# Replacements in a nanobody directed at a DUF2969 protein

The target is a DUF2969 domain-containing protein from Streptococcaceae: MSKKKDTEIEVIDTKTGVQVKSGKKIIADINEENGSFVVVASGKELAVTRNFADAMEEAIKAYNLGA

The starting nanobody (VHH): EVQLVESGGGVVQPGGSLRLSCAASGFTFSTNFMYWYRQAAGIERELIASIISRFNLKYVKSVKGRFTISRDNSENTMYLQMNSLRAEDTGLYYCAKTEKNIYFPDGPSPEDIAYWGQGTLVTVSS

Here is the predicted structure of the unmutated complex.
């Protein structure tokens, strides 16, 4: 059914935000822009949130639903 | 060889302030998620504050507005500034780190922590 460690989400700091990984797969980039967080997956903007936790939740939800 | 060493605990009156320090070594400090936990007598360790990216600090409701977590990357030291201390803040304070920078929506449970400091005692009493 699910992949190993589907819920184990690693976060890596980048110059403009973070890269979100599930295992070795990059599932999203989250960048801080003008006090908001922009969630990008597969080159597409998924969401813009007011805080980092909401951005993480959007990235994880999108990955889990699309896995 | 990850090492975390807390200091700065002591006895303080209600309404007082303390600053705790967590000296860290054995890992890339500036990029790692770090946590403060506390443990009062008779209860389990509770997460009270987090640095989970350079853009995001998080606090539990009972300390928000009174405690400030910060880090100084040039000194490899995390701090917890505690203001307006109350008797219920009495306890042993630990800095903590998971093995990897794993995102936990509600913060890591104590069993998710790979490395703990020895703790520094904070006593708030008249």
């Amino acid at each position: 059914m699910s992949k190993k460690k589907d819920t184990e989400i690693e976060v890596i700091d980048t110059k403009t935000g973070v890269q979100v990984k599930s295992g070795k797969k990059i599932i999203a980039d989250i960048n801080e822009e003008n006090g908001s967080f922009v969630v990008v997956a597969s080159g597409k903007e998924l969401a813009v949130t007011r805080n980092f936790a909401d951005a993480m939740e959007e990235a994880i939800k999108a990955y889990n639903l699309g896995a | 060889e990850v090492q975390l060493v807390e200091s700065g605990g002591g006895v303080v009156q209600p309404g007082g302030s303390l600053r705790l320090s967590c000296a860290a070594s054995g890992f890339t400090f500036s990029t790692n998620f770090m946590y403060w936990y506390r443990q009062a007598a008779g209860i389990e360790r509770e997460l009270i504050a987090s640095i989970i990216s350079r853009f995001n600090l998080k606090y539990v409701k009972s300390v928000k507005g009174r405690f400030t977590i910060s880090r100084d990357n040039s000194e490899n030291t995390m701090y917890l500034q505690m203001n307006s201390l109350r008797a219920e803040d009495t306890g042993l304070y630990y800095c903590a780190k998971t093995e990897k920078n794993i995102y936990f929506p509600d913060g890591p449970s104590p069993e998710d922590i790979a490395y703990w400091g020895q703790g520094t005692l904070v006593t708030v009493s008249s």

Numbering is sequential along each chain and follows no antibody scheme. All structures and outcomes are computed, with effects on binding inferred from predicted complexes rather than measured.

The target site combines strand residues (I9, E10, V11, D13, V18, E32, F37), loop residues (E8, T14 to G17) and a helical face (F52, A53, M56, E57, I60). Initially, binder F33 in CDR1 rests on target V11. In CDR2, R54 pairs with target D13 while F55 lies against target G17, E32 and F37. In CDR3, I102 and Y103 cover target E8 to E10 and reach the helix.

Trial 1. K100->R replaces a CDR3 lysine that grazes target E10. The ranking is essentially unchanged, and the starting design remains the parent, meaning the best design so far. Arginine contacts target E8 and other contacts appear, perhaps offset by binder Y103 losing target I9.

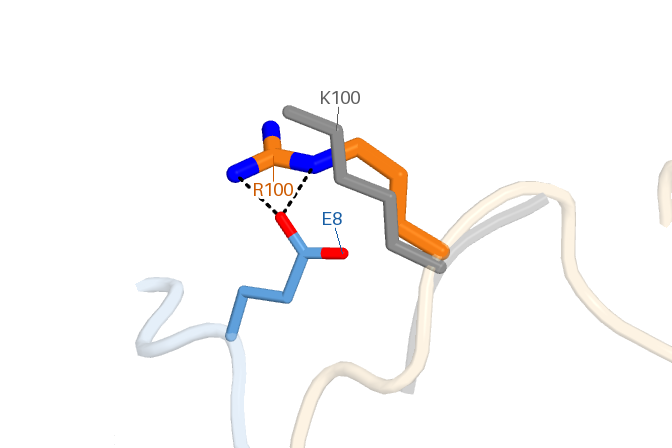
K100->R near target E8, with the old side chain gray, the new one orange and target residues blue. These views use one predicted model apiece and draw its polar contacts as dashes; the discussion ignores those that don't recur across predictions.

Trial 2. I52->V shortens a CDR2 side chain in marginal contact with target F52. The calculation has no preference, so the parent stays. Valine settles against target F52, suggesting that isoleucine's extra carbon is dispensable.

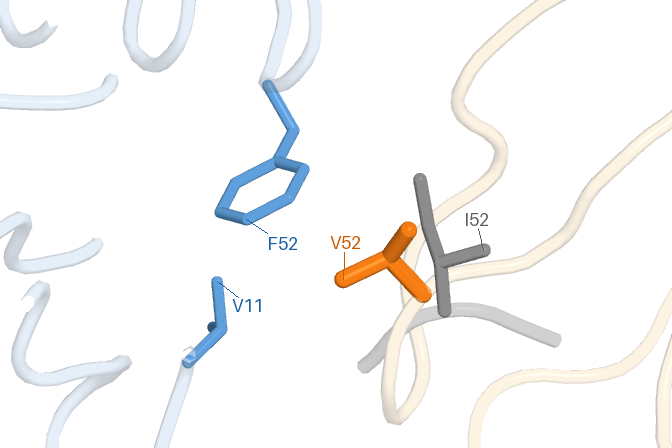
I52->V with target V11 and F52.

Trial 3. I102->F + Y103->L alters two CDR3 residues. I102 contacts target E8 and E10, while Y103 contacts target I9, M56 and I60 and shares a backbone hydrogen bond with I9. The variant ranks lower. No reliable pose emerges, and this trial cannot separate the two replacements.

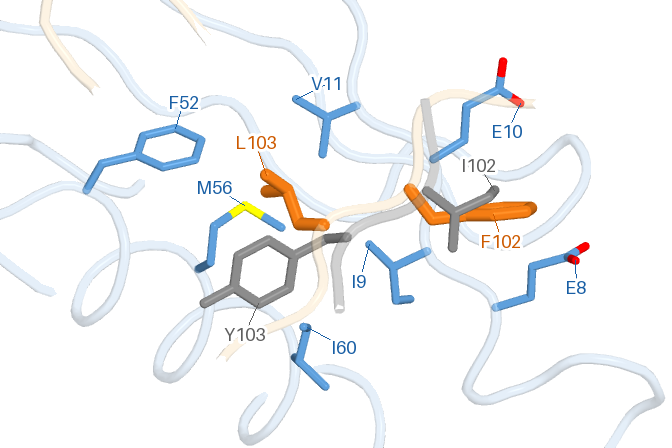
I102->F + Y103->L overlaid on the parent's pose, with target E8 to V11, F52, M56 and I60.

Trial 4. S53->I enlarges a CDR2 serine lying just within reach of target D13 and V18. Predicted affinity is about the same, and serine is retained. Isoleucine meets target V11 and D13, but binder F55 loses target G17, possibly an even trade.

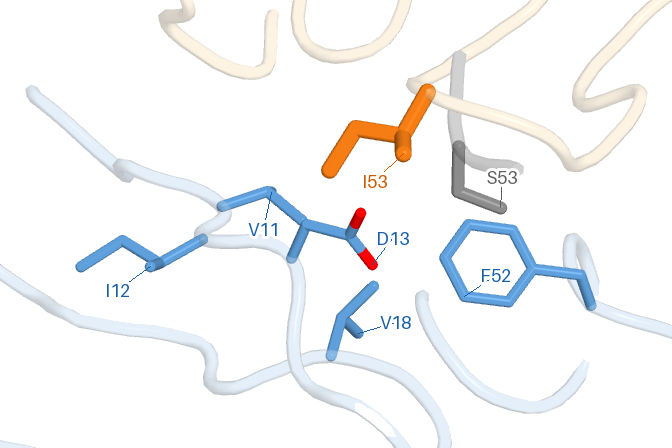
S53->I among target V11, I12, D13, V18 and F52.

Trial 5. Y103->L alone removes the ring spanning target I9, M56 and I60. It is expected to hurt. Again the complex has no dependable pose, so this replacement suffices to unsettle it. Leucine may be too small to bridge strand and helix.

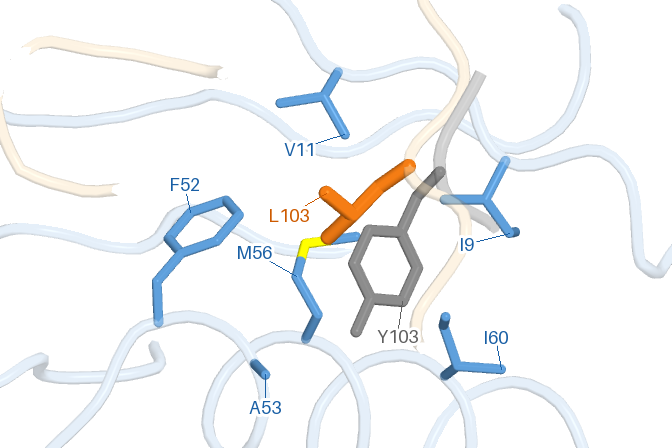
Y103->L overlaid on the parent's pose, with target I9, V11, F52, A53, M56 and I60.

Trial 6. Y103->W puts a larger aromatic group where tyrosine meets target I9, M56 and I60. The modelled interface improves, and this variant becomes the parent. Tryptophan lies on target M56, E57 and I60 and pairs its backbone with target T7, while binder N101 takes over the backbone bond to target I9. The broad indole probably covers the largely nonpolar helical face more fully.

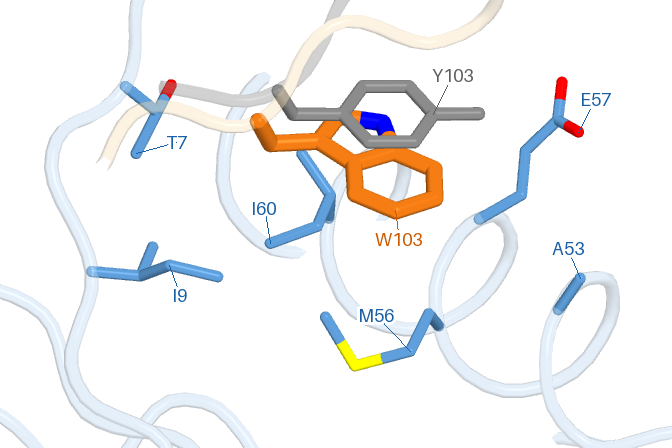
Y103->W with target T7, I9, A53, M56, E57 and I60.

Trial 7. S30->M lengthens a CDR1 residue that brushes target V11. The result ranks level with the parent, which is kept. Methionine only skims target V11 and D13, and likely buries too little surface to matter.

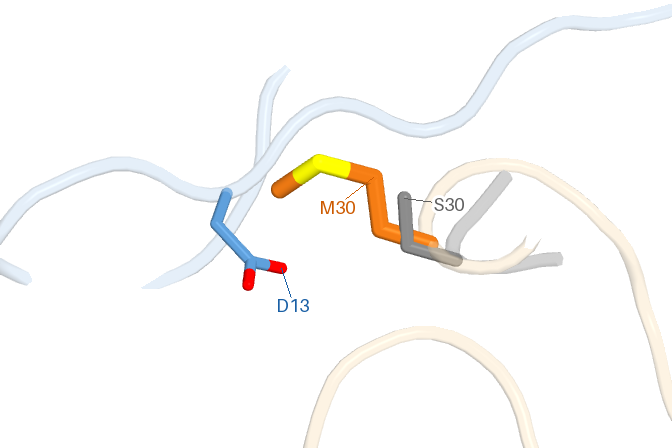
S30->M near target D13.

Trial 8. F29->I + W103->Y changes a CDR1 residue without steady target contact and reverts the tryptophan on target M56, E57 and I60. The calculation strongly disfavors the pair. No trustworthy pose is obtained. Because the variant differs from the start only at position 29, F29 may support the CDR1 conformation, its loss adding to that of the indole.

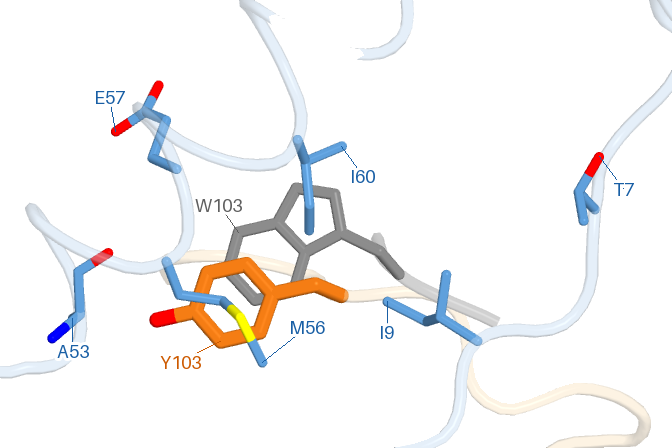
W103->Y with target T7, I9, A53, M56, E57 and I60.

Trial 9. T31->R + N56->E replaces a CDR1 threonine resting on target E10 and V11 and a CDR2 asparagine at the edge of target F52. The pair is expected to enhance affinity and is carried forward. R31 contacts target I12, E56 stays marginal, and binder W103 gains a hydrogen bond to target E57. Arginine may suit the acidic strand, but neither replacement can be credited alone.

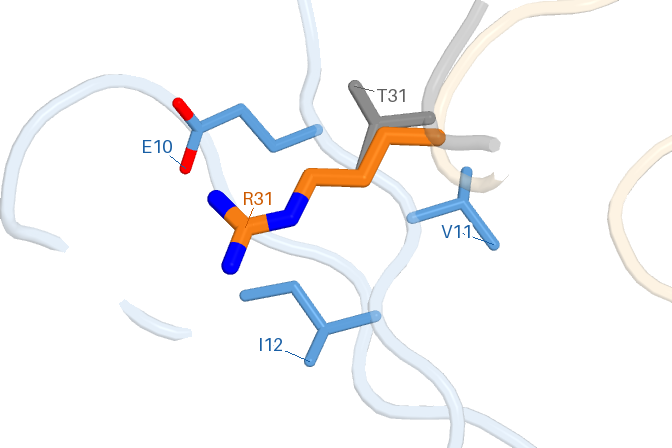
T31->R beside target E10, V11 and I12.

Trial 10. F33->P removes a CDR1 ring that now lies on target I9. The modelled interface deteriorates. Proline makes no lasting contact, the pose shifts, and binder I52 loses target V11 and F52. Lost nonpolar surface and a constrained backbone are both plausible causes.

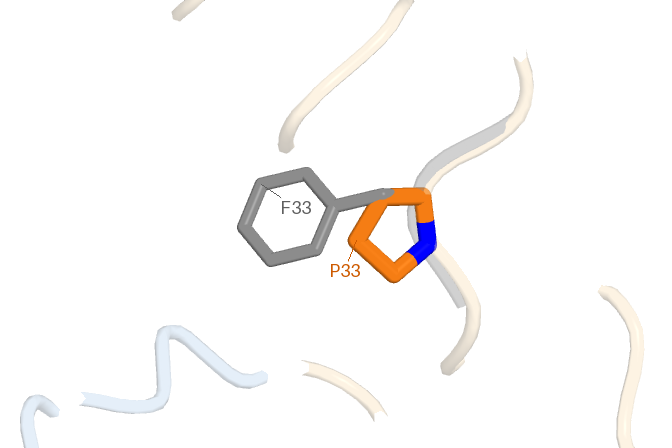
F33->P, with no target residue close enough to be drawn.

Trial 11. K58->R exchanges a CDR2 lysine that contacts target A53. The variant ranks higher and becomes the parent. Arginine itself has no steady target contact, but the pose shifts: binder R54 gains a salt bridge to target D13, binder S53 meets target F52, and binder F33 returns to target V11. The benefit therefore seems indirect.

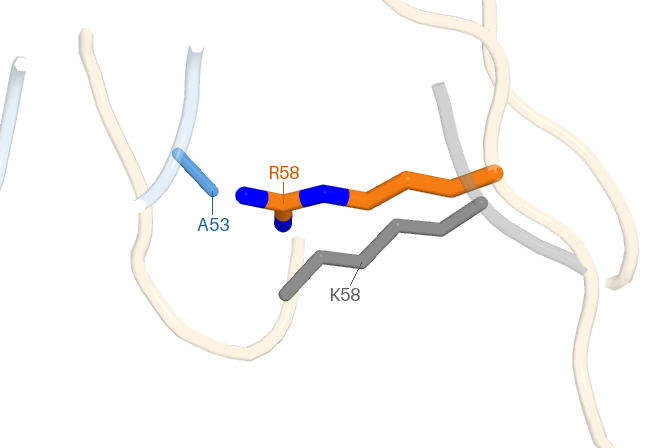
K58->R near target A53.

Trial 12. F55->Y adds a hydroxyl to the CDR2 ring seated among target G17, V18, E32, F37 and F52. It is expected to reduce affinity sharply. Tyrosine keeps only G17 of these and hydrogen-bonds to the backbone of target T14 and K15, while binder R54 loses its salt bridge. The mostly nonpolar pocket apparently accommodates a hydroxyl poorly.

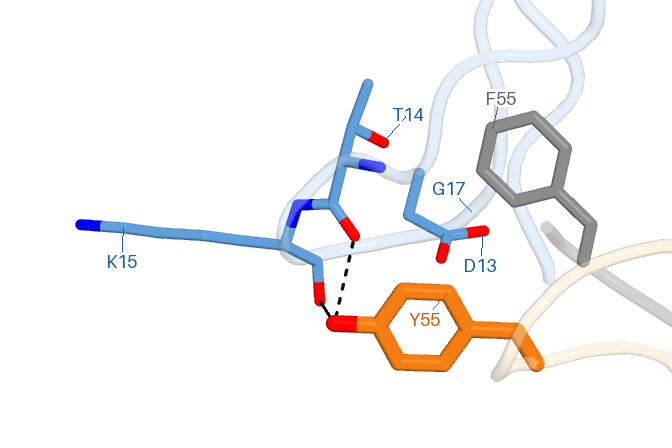
F55->Y with target D13, T14, K15 and G17.

Trial 13. E56->I + P105->K replaces a glutamate that now contacts target F52 and A53, hydrogen-bonding to the latter's backbone, and a CDR3 proline that grazes target E57. The combination is disfavored by the calculation. I56 contacts target V18 and F52, and K105 reaches target E57, but the pose shifts and binder R54 loses its salt bridge. Lost polar bonds or a looser CDR3 could be responsible.

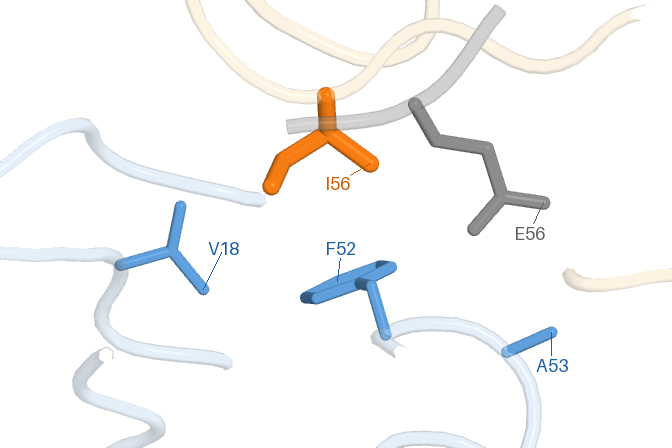
E56->I with target V18, F52 and A53.

Trial 14. R54->H + F55->I changes the pocket phenylalanine and the arginine that bonds to target D13 and the backbone of target T14, K15 and G17. This variant ranks lower. Histidine keeps several hydrogen bonds but forms no salt bridge, and isoleucine reaches only target G17, F37 and F52. Reduced charge and poorer pocket filling may both contribute.

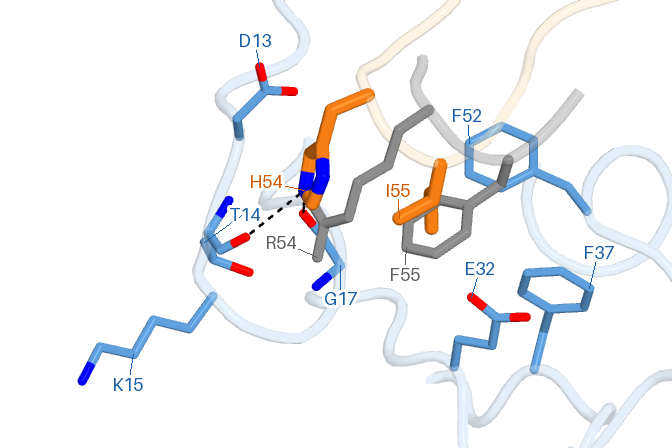
R54->H + F55->I with target D13 to K15, G17, E32, F37 and F52.

Trial 15. F33->Y adds a hydroxyl to the CDR1 ring on target V11. The modelled interface deteriorates markedly. Tyrosine keeps that contact, binder E56 loses its bond to target A53, and binder K100 gains a salt bridge to target E8. These modest changes do not explain so large an effect.

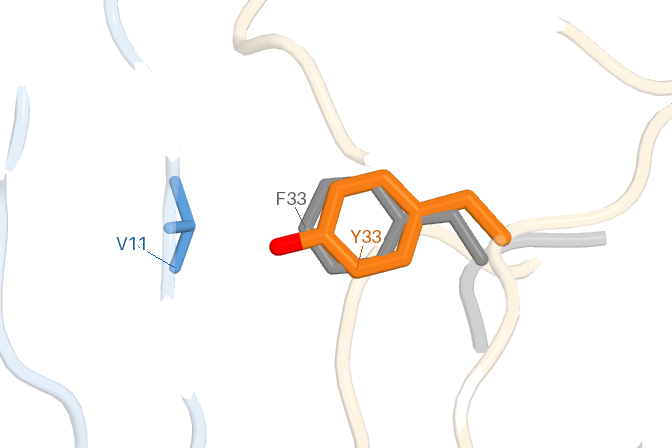
F33->Y beside target V11.

Trial 16. I102->V + W103->Q shrinks the isoleucine along target E8 to E10 and replaces the tryptophan, now on target I9, F52, A53 and M56. The variant ranks far lower. In a shifted pose, V102 contacts target K4 and E8, and Q103 pairs its backbone with target K5. Polar glutamine probably cannot hold the nonpolar patch, although its effect is not isolated.

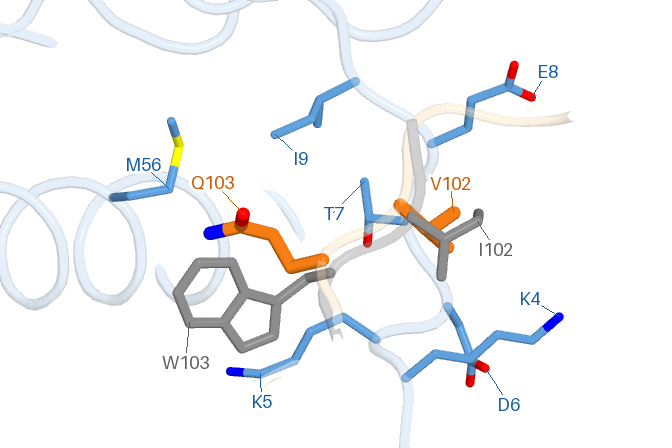
I102->V + W103->Q with target K4 to I9 and M56.

Trial 17. I102->K introduces a positive charge where isoleucine lies along target E8, I9 and E10. It is expected to hurt considerably. Lysine only brushes target T7 and I9 and pairs with neither glutamate. A branched, strand-favoring side chain seems more useful here than a complementary charge.

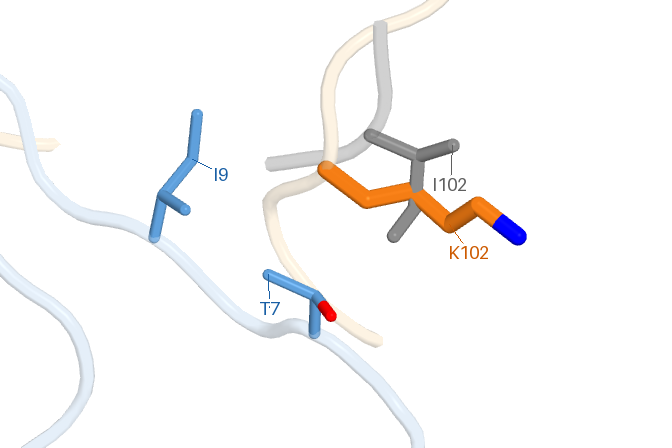
I102->K near target T7 and I9.

Trial 18. R31->K exchanges the CDR1 arginine that now forms a salt bridge with target D13. The calculation heavily disfavors it. Lysine pairs with target E10 instead, and binder R54 also loses its bridge to target D13. Arginine's reach and forked guanidinium may sustain an arrangement that charge alone cannot.

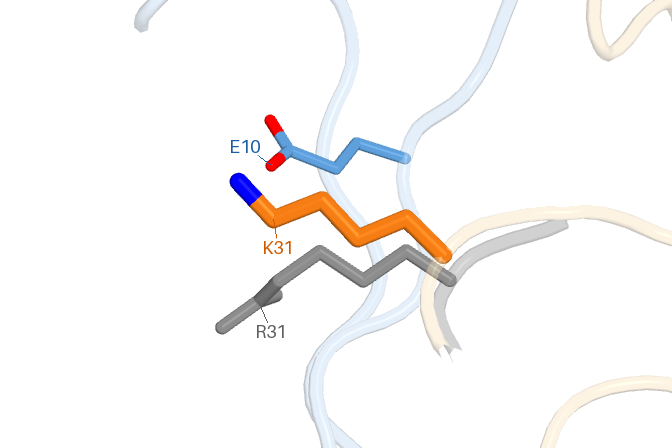
R31->K beside target E10.

The best design carries T31->R + N56->E + K58->R + Y103->W: EVQLVESGGGVVQPGGSLRLSCAASGFTFSRNFMYWYRQAAGIERELIASIISRFELRYVKSVKGRFTISRDNSENTMYLQMNSLRAEDTGLYYCAKTEKNIWFPDGPSPEDIAYWGQGTLVTVSS

It ranks far higher than the start, and its interface is predicted with confidence.

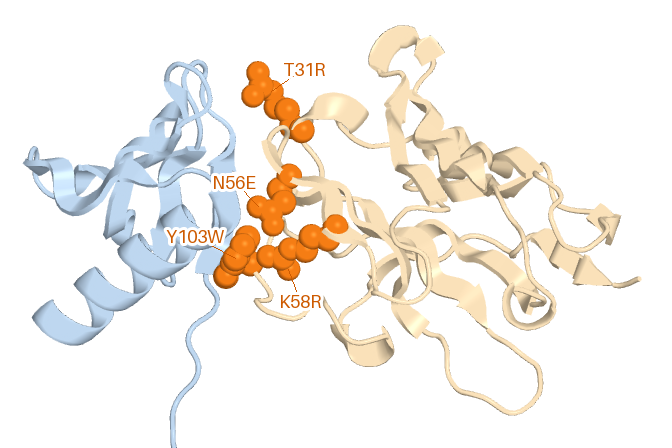
The final complex, with the target pale blue, the binder pale orange and side chains that differ from the start as orange spheres.

The predictions favor a binder with two aromatic anchors: W103 between target I9 and the helix, and F55 in the pocket around target V18, F37 and F52. Binder N101 and W103 pair their backbones with the target strand at V11 and I9, supported by the nonpolar binder side chains I102 and F33. Arginines at binder positions 31 and 54 converge on target D13, and binder E56 bonds to the backbone of target A53. Arginine is also preferred at binder position 58, apparently indirectly.

The replacements tried at binder positions 30, 52, 53 and 100 make little predicted difference. The calculation disfavors a hydroxyl on F33 or F55, proline at 33, lysine at 31 or 102, and every tested variant without an aromatic ring at 103.